Q: The target is an HTH LytTR-type domain-containing protein from Paenibacillus.

Target sequence: MDIPVVDLKTGTPKVIQSKHVIFFESKEGDTIIHTRTAEYRPAYALRDFAPILLPEGFETLEKSNLTNMTEVMDYDSSSKKAFFDKSRKGKHVNVSRRNKEKLEGI

Starting minibinder: QLSERYPKFSEEDLKVIAQLLKLAEGNPELLQQIRAKIGFDKSDAEFEEFVADVRKNPGKPKHSPKIFMEFLASFMRSLQ

Predicted starting complex, target first:
Amino acid sequence: MDIPVVDLKTGTPKVIQSKHVIFFESKEGDTIIHTRTAEYRPAYALRDFAPILLPEGFETLEKSNLTNMTEVMDYDSSSKKAFFDKSRKGKHVNVSRRNKEKLEGI
Amino acid sequence: QLSERYPKFSEEDLKVIAQLLKLAEGNPELLQQIRAKIGFDKSDAEFEEFVADVRKNPGKPKHSPKIFMEFLASFMRSLQ
């Protein structure tokens, strides 16, 4: 789906595609949308996106995130972090204990 | 009530505008693009008052968040 946003670094308004989003986070009361290369501010809260994007393969892996499972490349069970690359040096999300089963087979 | 004060805009239009104005916080260039697209032809002072009124009373959309977000995305593309 199309998502209207503002780029957090440049202030540029744009429309992004949900298929390119790797995760959403809630940080200091703000919703932040991540792609591999950028961060964006939407008009809506995290709780508004969850029911829309769950059918597209997004999952809540922790209370503060909404993660595109098709973009997860690696899971570190010792740190409980899901990564969007295989190097474990890039962007990541935390995975709560009750959600670890969603990472099986990765 | 806000639609009575600004009769050019329906209640649904004002709800869409409220979300656009949220995206435009701290972004005066985007704010002027929104003004031009919605056709707010009155003075700068009147526009500033309109923005303040809408931000104070944004209302809730009647449509599902998905449908409303699709309307908002379509509006954003039309600014290009």

A: All structures and binding effects here are model predictions, so experiments might show something different.

Q: Does changing the binder's Met69 to histidine improve binding over the starting design?

A: No, predicted binding declines sharply with Met69His. Met69, on helix 4, nestles among the target's Met1, Ile3, Pro4, Tyr44 and Phe49. With histidine there, the binder cannot be placed reliably on the target. A rigid, polar ring probably suits this greasy patch much less well than flexible methionine. The starting design remains the incumbent, meaning the best design so far and the one on which each variant is built.

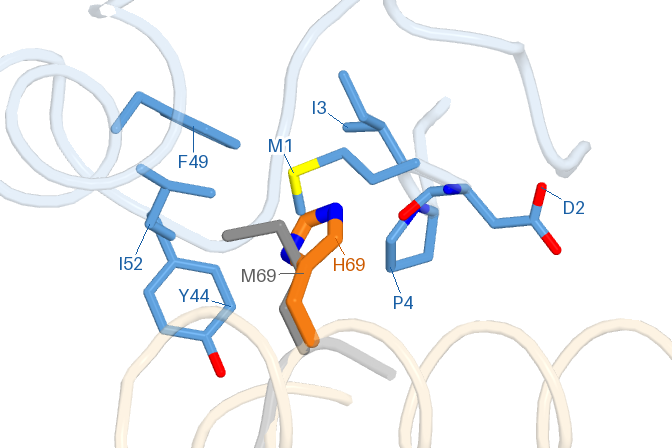
Met69His, with the old side chain in gray, the new one in orange and target residues in blue, including Met1, Pro4, Tyr44 and Phe49. These views use one predicted model apiece and draw its polar contacts as dashes; a bond that most other predictions lack is treated as absent in the text.

Q: How does the Lys22Trp variant bind compared with the incumbent?

A: It is predicted to bind more weakly. Lys22, on helix 1, makes a backbone hydrogen bond with the target's Arg41, and both rests against Ala43 and hydrogen-bonds to its backbone. The variant has no dependable bound arrangement, perhaps because the broad indole ring cannot fit where a slender chain lies. Lysine stays.

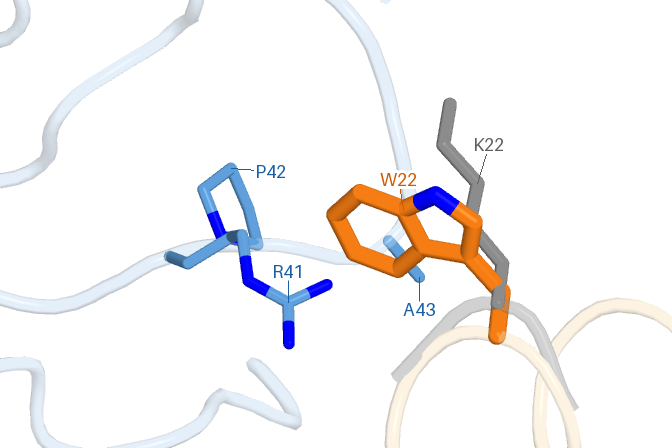
Lys22Trp beside the target's Arg41, Pro42 and Ala43.

Q: Characterise the binding outcome of Leu23Glu.

A: Severely impaired binding is predicted. Leu23, on helix 1, fits against the target's Pro4, Val5, Val6, Pro42 and Ala43, and makes a backbone hydrogen bond with Arg41. Glutamate leaves the binder's position uncertain. Burying a charge among these nonpolar residues would mean shedding water with little compensation, which likely explains the loss. Leucine is kept.

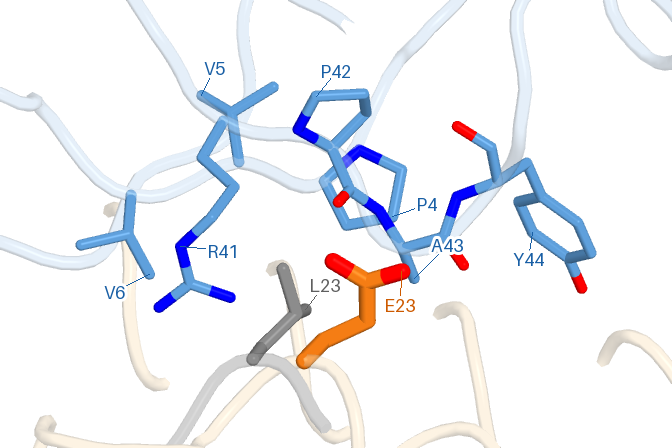
Leu23Glu laid onto the earlier design's pose, with the target's Pro4 to Val6 and Arg41 to Tyr44.

Q: True or false: compared with the incumbent, Lys66Tyr alters binding very little.

A: False; modelled binding deteriorates. Lys66, on helix 4, lies against the target's Ile52. Tyrosine could in principle cover a nonpolar residue too, but no trustworthy complex emerges for this variant, so the contacts leave the cause open. The change is dropped.

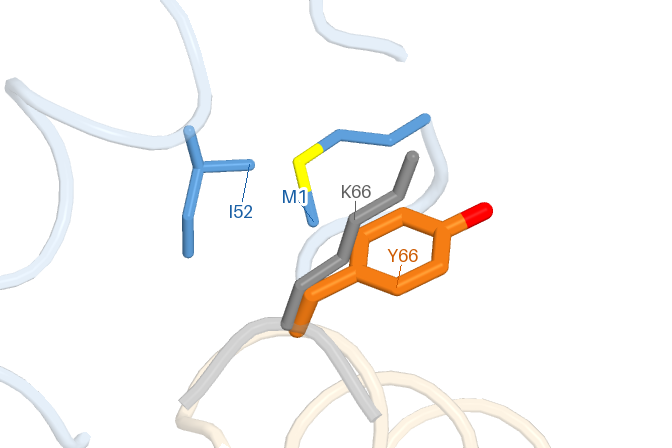
Lys66Tyr near the target's Met1 and Ile52.

Q: Does Lys22Leu improve on the incumbent's binding?

A: No, predicted binding declines. Where the lysine version engages the target's Arg41 and Ala43, the leucine version has no clear docking position. Since tryptophan also fares poorly, this helix 1 site may prefer a long, unbranched side chain. Lys22 stays again.

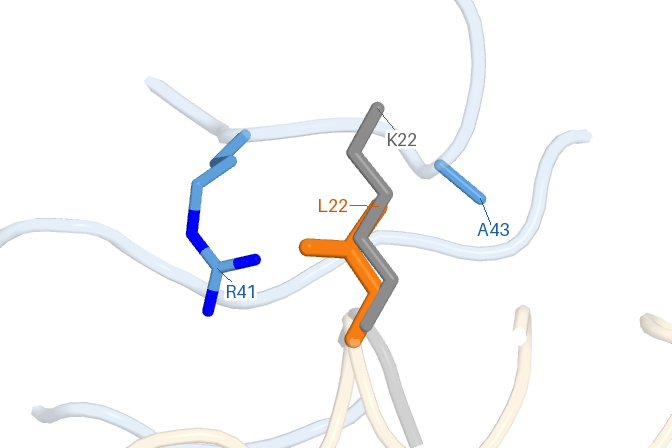
Lys22Leu with the target's Arg41 and Ala43.

Q: Describe how the Leu30Phe variant binds relative to the incumbent.

A: It is expected to bind more tightly. Leu30, on helix 2, touches the target's Pro13, and phenylalanine keeps that same partner. Aromatic rings often stack well on proline rings, so the gain plausibly comes from a better version of an existing contact. This variant becomes the incumbent.

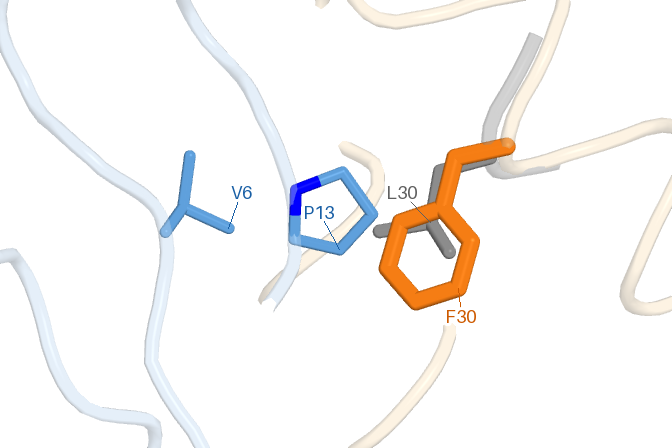
Leu30Phe beside the target's Val6 and Pro13.

Q: What is the binding outcome of Gln19Pro?

A: Improved binding, as computed. In the incumbent, Gln19 on helix 1 contacts the target's Ala43 and Tyr44, whereas proline touches only Tyr44. The binder's Lys22 also loses its hydrogen bond to the Ala43 backbone, and its Lys60 comes near the target's similarly charged Arg47. These shifts do not explain a gain, though a compact ring may sit well against Tyr44. Pro19 is carried forward.

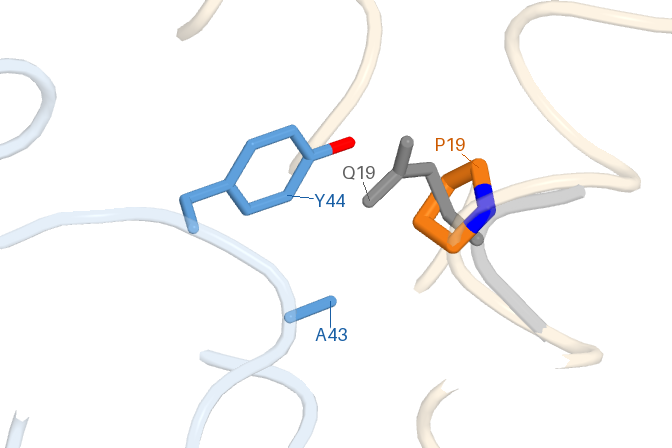
Gln19Pro next to the target's Ala43 and Tyr44.

Q: True or false: Phe68Lys makes very little difference to the incumbent's binding.

A: False; predicted binding deteriorates. At this helix 4 position, both phenylalanine and lysine only graze the target's Tyr44. The binder's Lys60 even moves away from the target's Arg47, so the contacts offer no explanation. Phenylalanine might instead support the binder's own fold. It is retained.

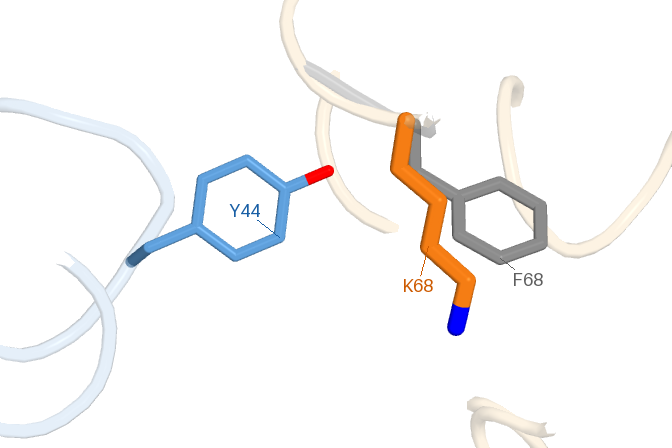
Phe68Lys with the target's Tyr44.

Q: Does the Leu72Ile variant bind better than the incumbent?

A: Yes, modelled binding improves. Leu72, on helix 4, rests on the target's Pro4, and isoleucine keeps that contact while also reaching Tyr44. The two side chains are the same size but branch at different carbons, which suggests that the benefit comes from a closer match in shape. Ile72 joins Pro19 and Phe30 in the incumbent.

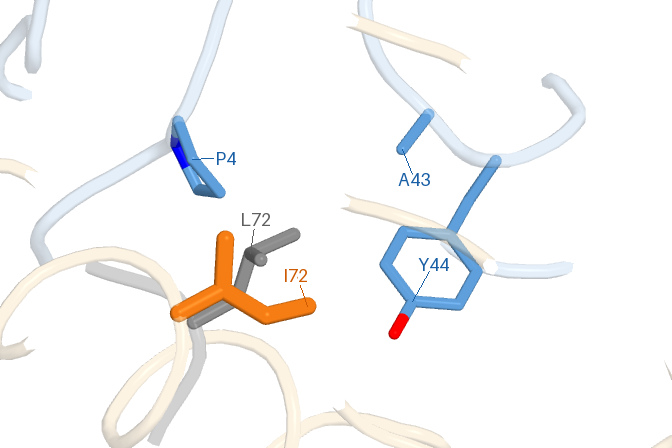
Leu72Ile among the target's Pro4, Ala43 and Tyr44.

Q: How does Pro65Ile compare with the incumbent?

A: It is predicted to bind more tightly. Proline and isoleucine at this helix 4 position both meet the target's Tyr44, Asp48 and Ile52, and the binder's neighbouring Lys66 gains a contact with the target's Met1. The larger hydrophobic side chain may cover the same surface more fully. The change is kept.

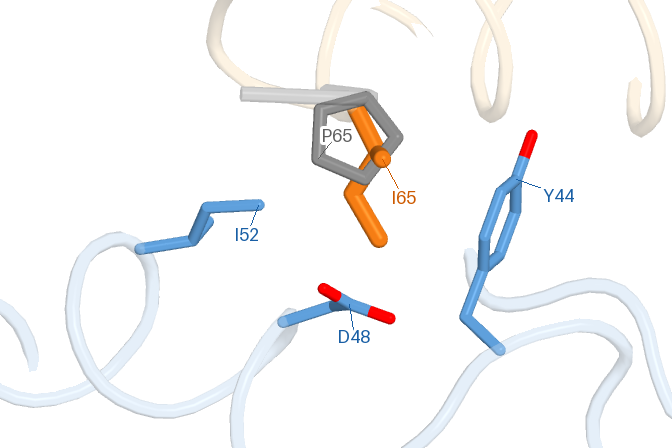
Pro65Ile beside the target's Tyr44, Asp48 and Ile52.

Q: Characterise the outcome of Phe30Leu, which restores the starting residue.

A: Impaired binding, by the prediction. Leucine still touches the target's Pro13, and the binder's Glu25 gains a backbone hydrogen bond with the target's Arg41, but that does not make up the difference. Phenylalanine comes out ahead in both sequence backgrounds, supporting the idea that Pro13 favors an aromatic partner. Phe30 stays.

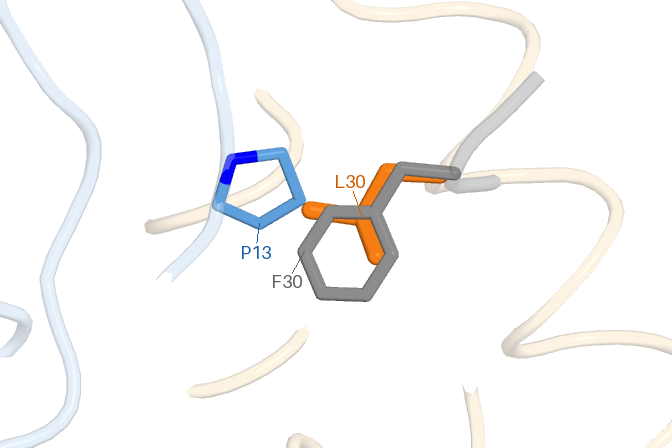
Phe30Leu next to the target's Pro13.

Q: True or false: Ser64Leu has very little effect on binding relative to the incumbent.

A: True, as modelled. Ser64 sits in a binder loop and just brushes the target's Ile52, while leucine finds no lasting contact. Elsewhere, the binder's Met69 picks up the target's Ile3, and Pro19 loses touch with the target's Tyr44. Extra hydrophobic surface seems to bring nothing without a partner to cover. The incumbent keeps serine.

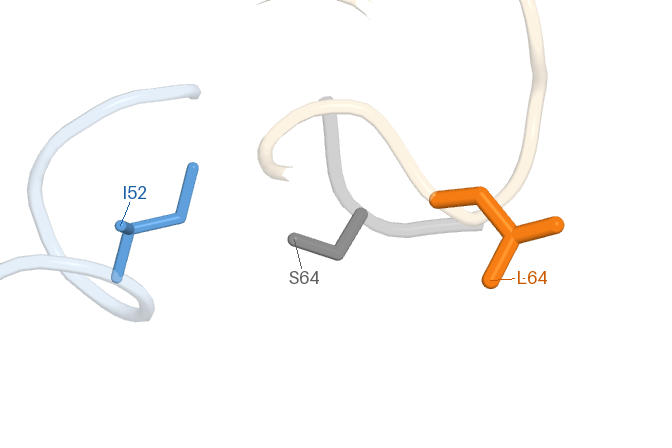
Ser64Leu with the target's Ile52.

Q: Does Arg77Asn improve binding over the incumbent?

A: No, predicted binding is on a par. Arg77, on helix 4, forms a salt bridge with the target's Asp2 and leans on Val15. The shorter asparagine scarcely reaches either, and the binder's Lys66 loses its contact with the target's Met1. The salt bridge apparently contributes little overall, as is common where water competes for the charges. Arginine remains.

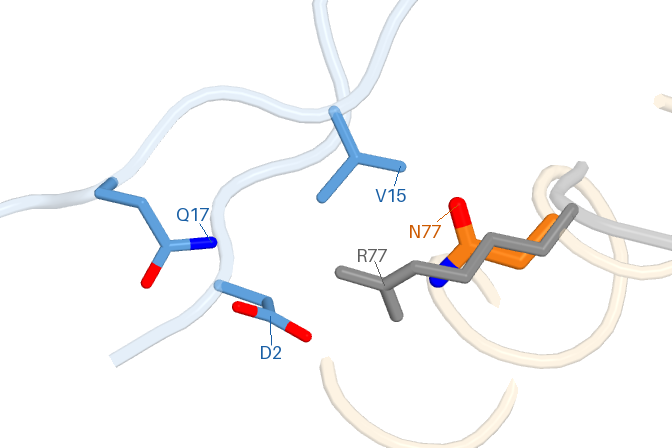
Arg77Asn near the target's Asp2, Val15 and Gln17.

Q: Describe the binding of Lys22Met compared with the incumbent.

A: It is expected to bind about as well. Methionine preserves the backbone hydrogen bond with the target's Arg41 but no longer rests on Ala43. The binder's Lys60 and Met69 gain packing against the target's Asp48 and Ile3 respectively, while Pro19 parts from the target's Tyr44. An unbranched, flexible chain may matter more here than charge, although tryptophan and leucine are judged in an earlier background. Lys22 is retained.

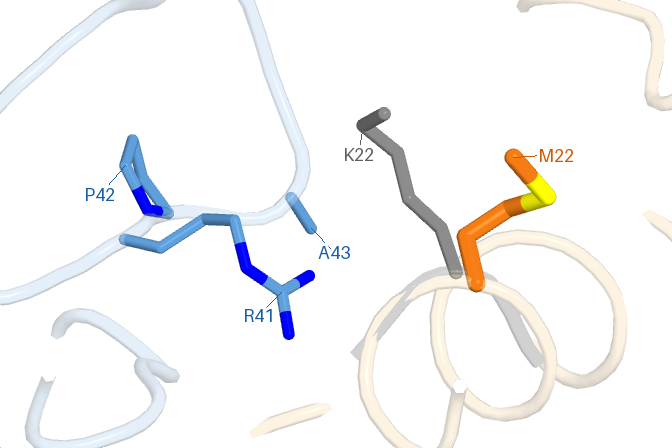
Lys22Met alongside the target's Arg41, Pro42 and Ala43.

Q: What outcome does Leu23Ala give?

A: Greatly impaired binding in the prediction. Leucine spans the target's Pro4, Val5, Val6, Pro42 and Ala43, and with alanine no convincing bound arrangement appears. A lone methyl group probably leaves most of this patch uncovered. Taken with the glutamate variant, this suggests that the site needs bulk as well as nonpolar character. Leu23 stays.

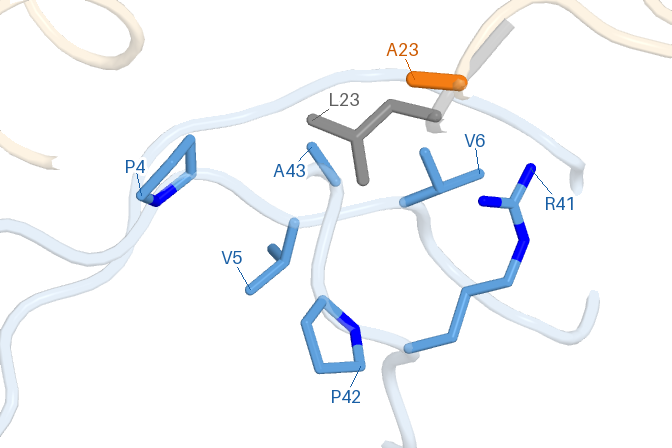
Leu23Ala among the target's Pro4 to Val6 and Arg41 to Ala43.

Q: True or false: compared with the incumbent, Ile65Lys barely affects binding.

A: False; computed binding deteriorates. Lysine still lies against the target's Tyr44 and Asp48 and adds a salt bridge with Asp48, but it gives up Ile52. The binder's Lys66 also loses the target's Met1. The new charge pair seems to be worth less than the hydrophobic packing it replaces, so Ile65 is kept.

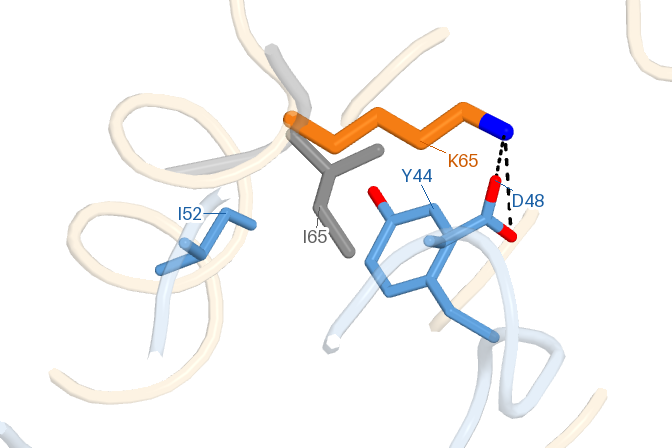
Ile65Lys with the target's Tyr44, Asp48 and Ile52.

Q: Does the Arg77Lys variant bind better than the incumbent?

A: No, modelled binding is about level. Lysine reproduces both the salt bridge with the target's Asp2 and the contact with Val15. With arginine, asparagine and lysine all faring alike, this position looks tolerant of different polar side chains. The incumbent is unchanged.

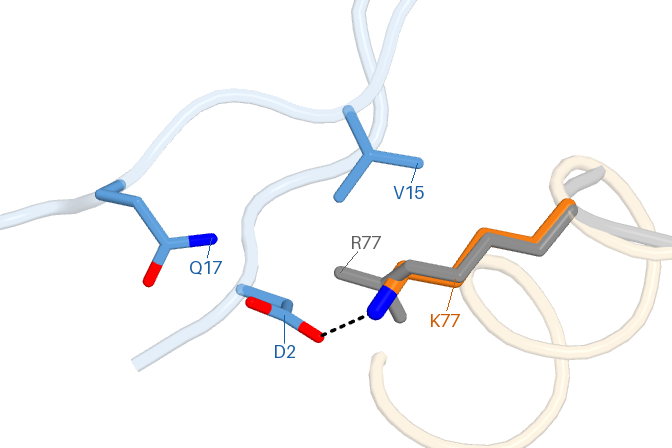
Arg77Lys beside the target's Asp2, Val15 and Gln17.

Q: How does Pro19Trp bind relative to the incumbent?

A: It is predicted to bind far more weakly. Tryptophan keeps the contact with the target's Tyr44 and adds Ala43, while the binder's Arg77 slips off the target's Val15. Those contacts hardly account for so large a drop. Glutamine also reaches Ala43 and also trails proline, so larger side chains here may nudge the binder out of its best fit. Pro19 stays.

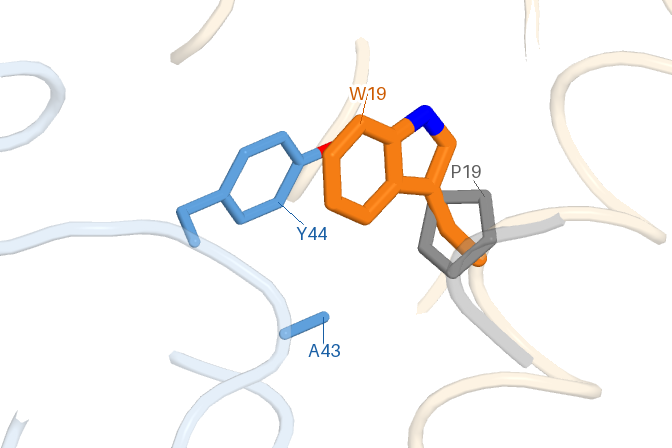
Pro19Trp next to the target's Ala43 and Tyr44.

Q: Characterise the binding outcome of Leu23Met.

A: Impaired binding is expected. Methionine holds on to the target's Pro4, Val5, Val6 and Ala43 but misses Pro42. Next door, the binder's Lys22 trades its backbone hydrogen bond with the target's Arg41 and its packing on Ala43 for a hydrogen bond to the Ala43 backbone. The loss is milder than with alanine or glutamate, probably because methionine supplies nonpolar bulk while lacking leucine's branched shape. Leucine is retained.

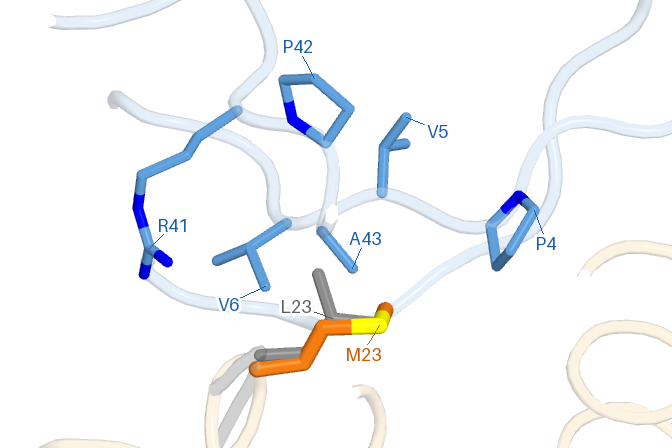
Leu23Met among the target's Pro4 to Val6 and Arg41 to Ala43.

Q: Which design is best overall?

A: The one carrying Gln19Pro, Leu30Phe, Pro65Ile and Leu72Ile. It is predicted to bind far better than the starting design, and its interface is modelled with confidence.

Final sequence: QLSERYPKFSEEDLKVIAPLLKLAEGNPEFLQQIRAKIGFDKSDAEFEEFVADVRKNPGKPKHSIKIFMEFIASFMRSLQ

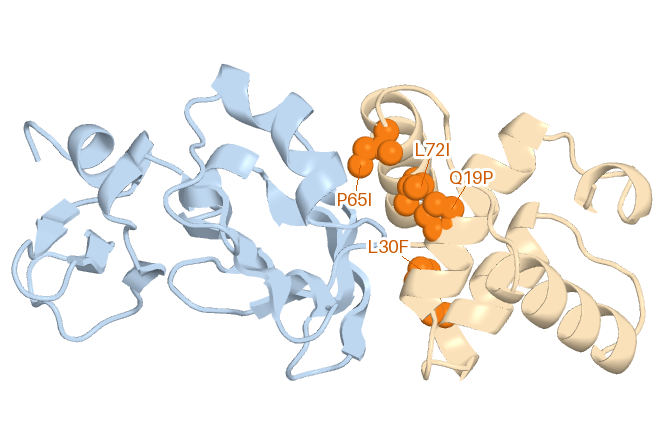
The whole final complex, with the target in pale blue, the binder in pale orange and the side chains that differ from the start as orange spheres.

Q: What does this target want from a binder?

A: The predictions favor closely fitted hydrophobic side chains. The binder's Leu23 and Met69 appear to anchor the interface, with leucine covering the target's Pro4 to Val6, Pro42 and Ala43, and methionine lying among Met1, Pro4, Tyr44 and Phe49. Around the target's Tyr44, they favor a compact proline at binder position 19 and isoleucines at 65 and 72, with Ile65 also covering the target's Ile52. Against the target's Pro13, they prefer an aromatic ring at binder position 30.

Among the binder's supporting positions, 22 does best with an unbranched chain such as lysine or methionine, and Lys66 and Phe68 are worth keeping, though the reasons are less clear. Positions 64 and 77 tolerate the changes tried.

The predictions argue against polar or charged residues at the anchors, a smaller side chain at 23, and bulky aromatics at 19, 22 or 66. They also disfavor trading hydrophobic contact for a salt bridge at 65. On this surface, predicted binding seems to depend more on the shape of nonpolar contacts than on pairing charges.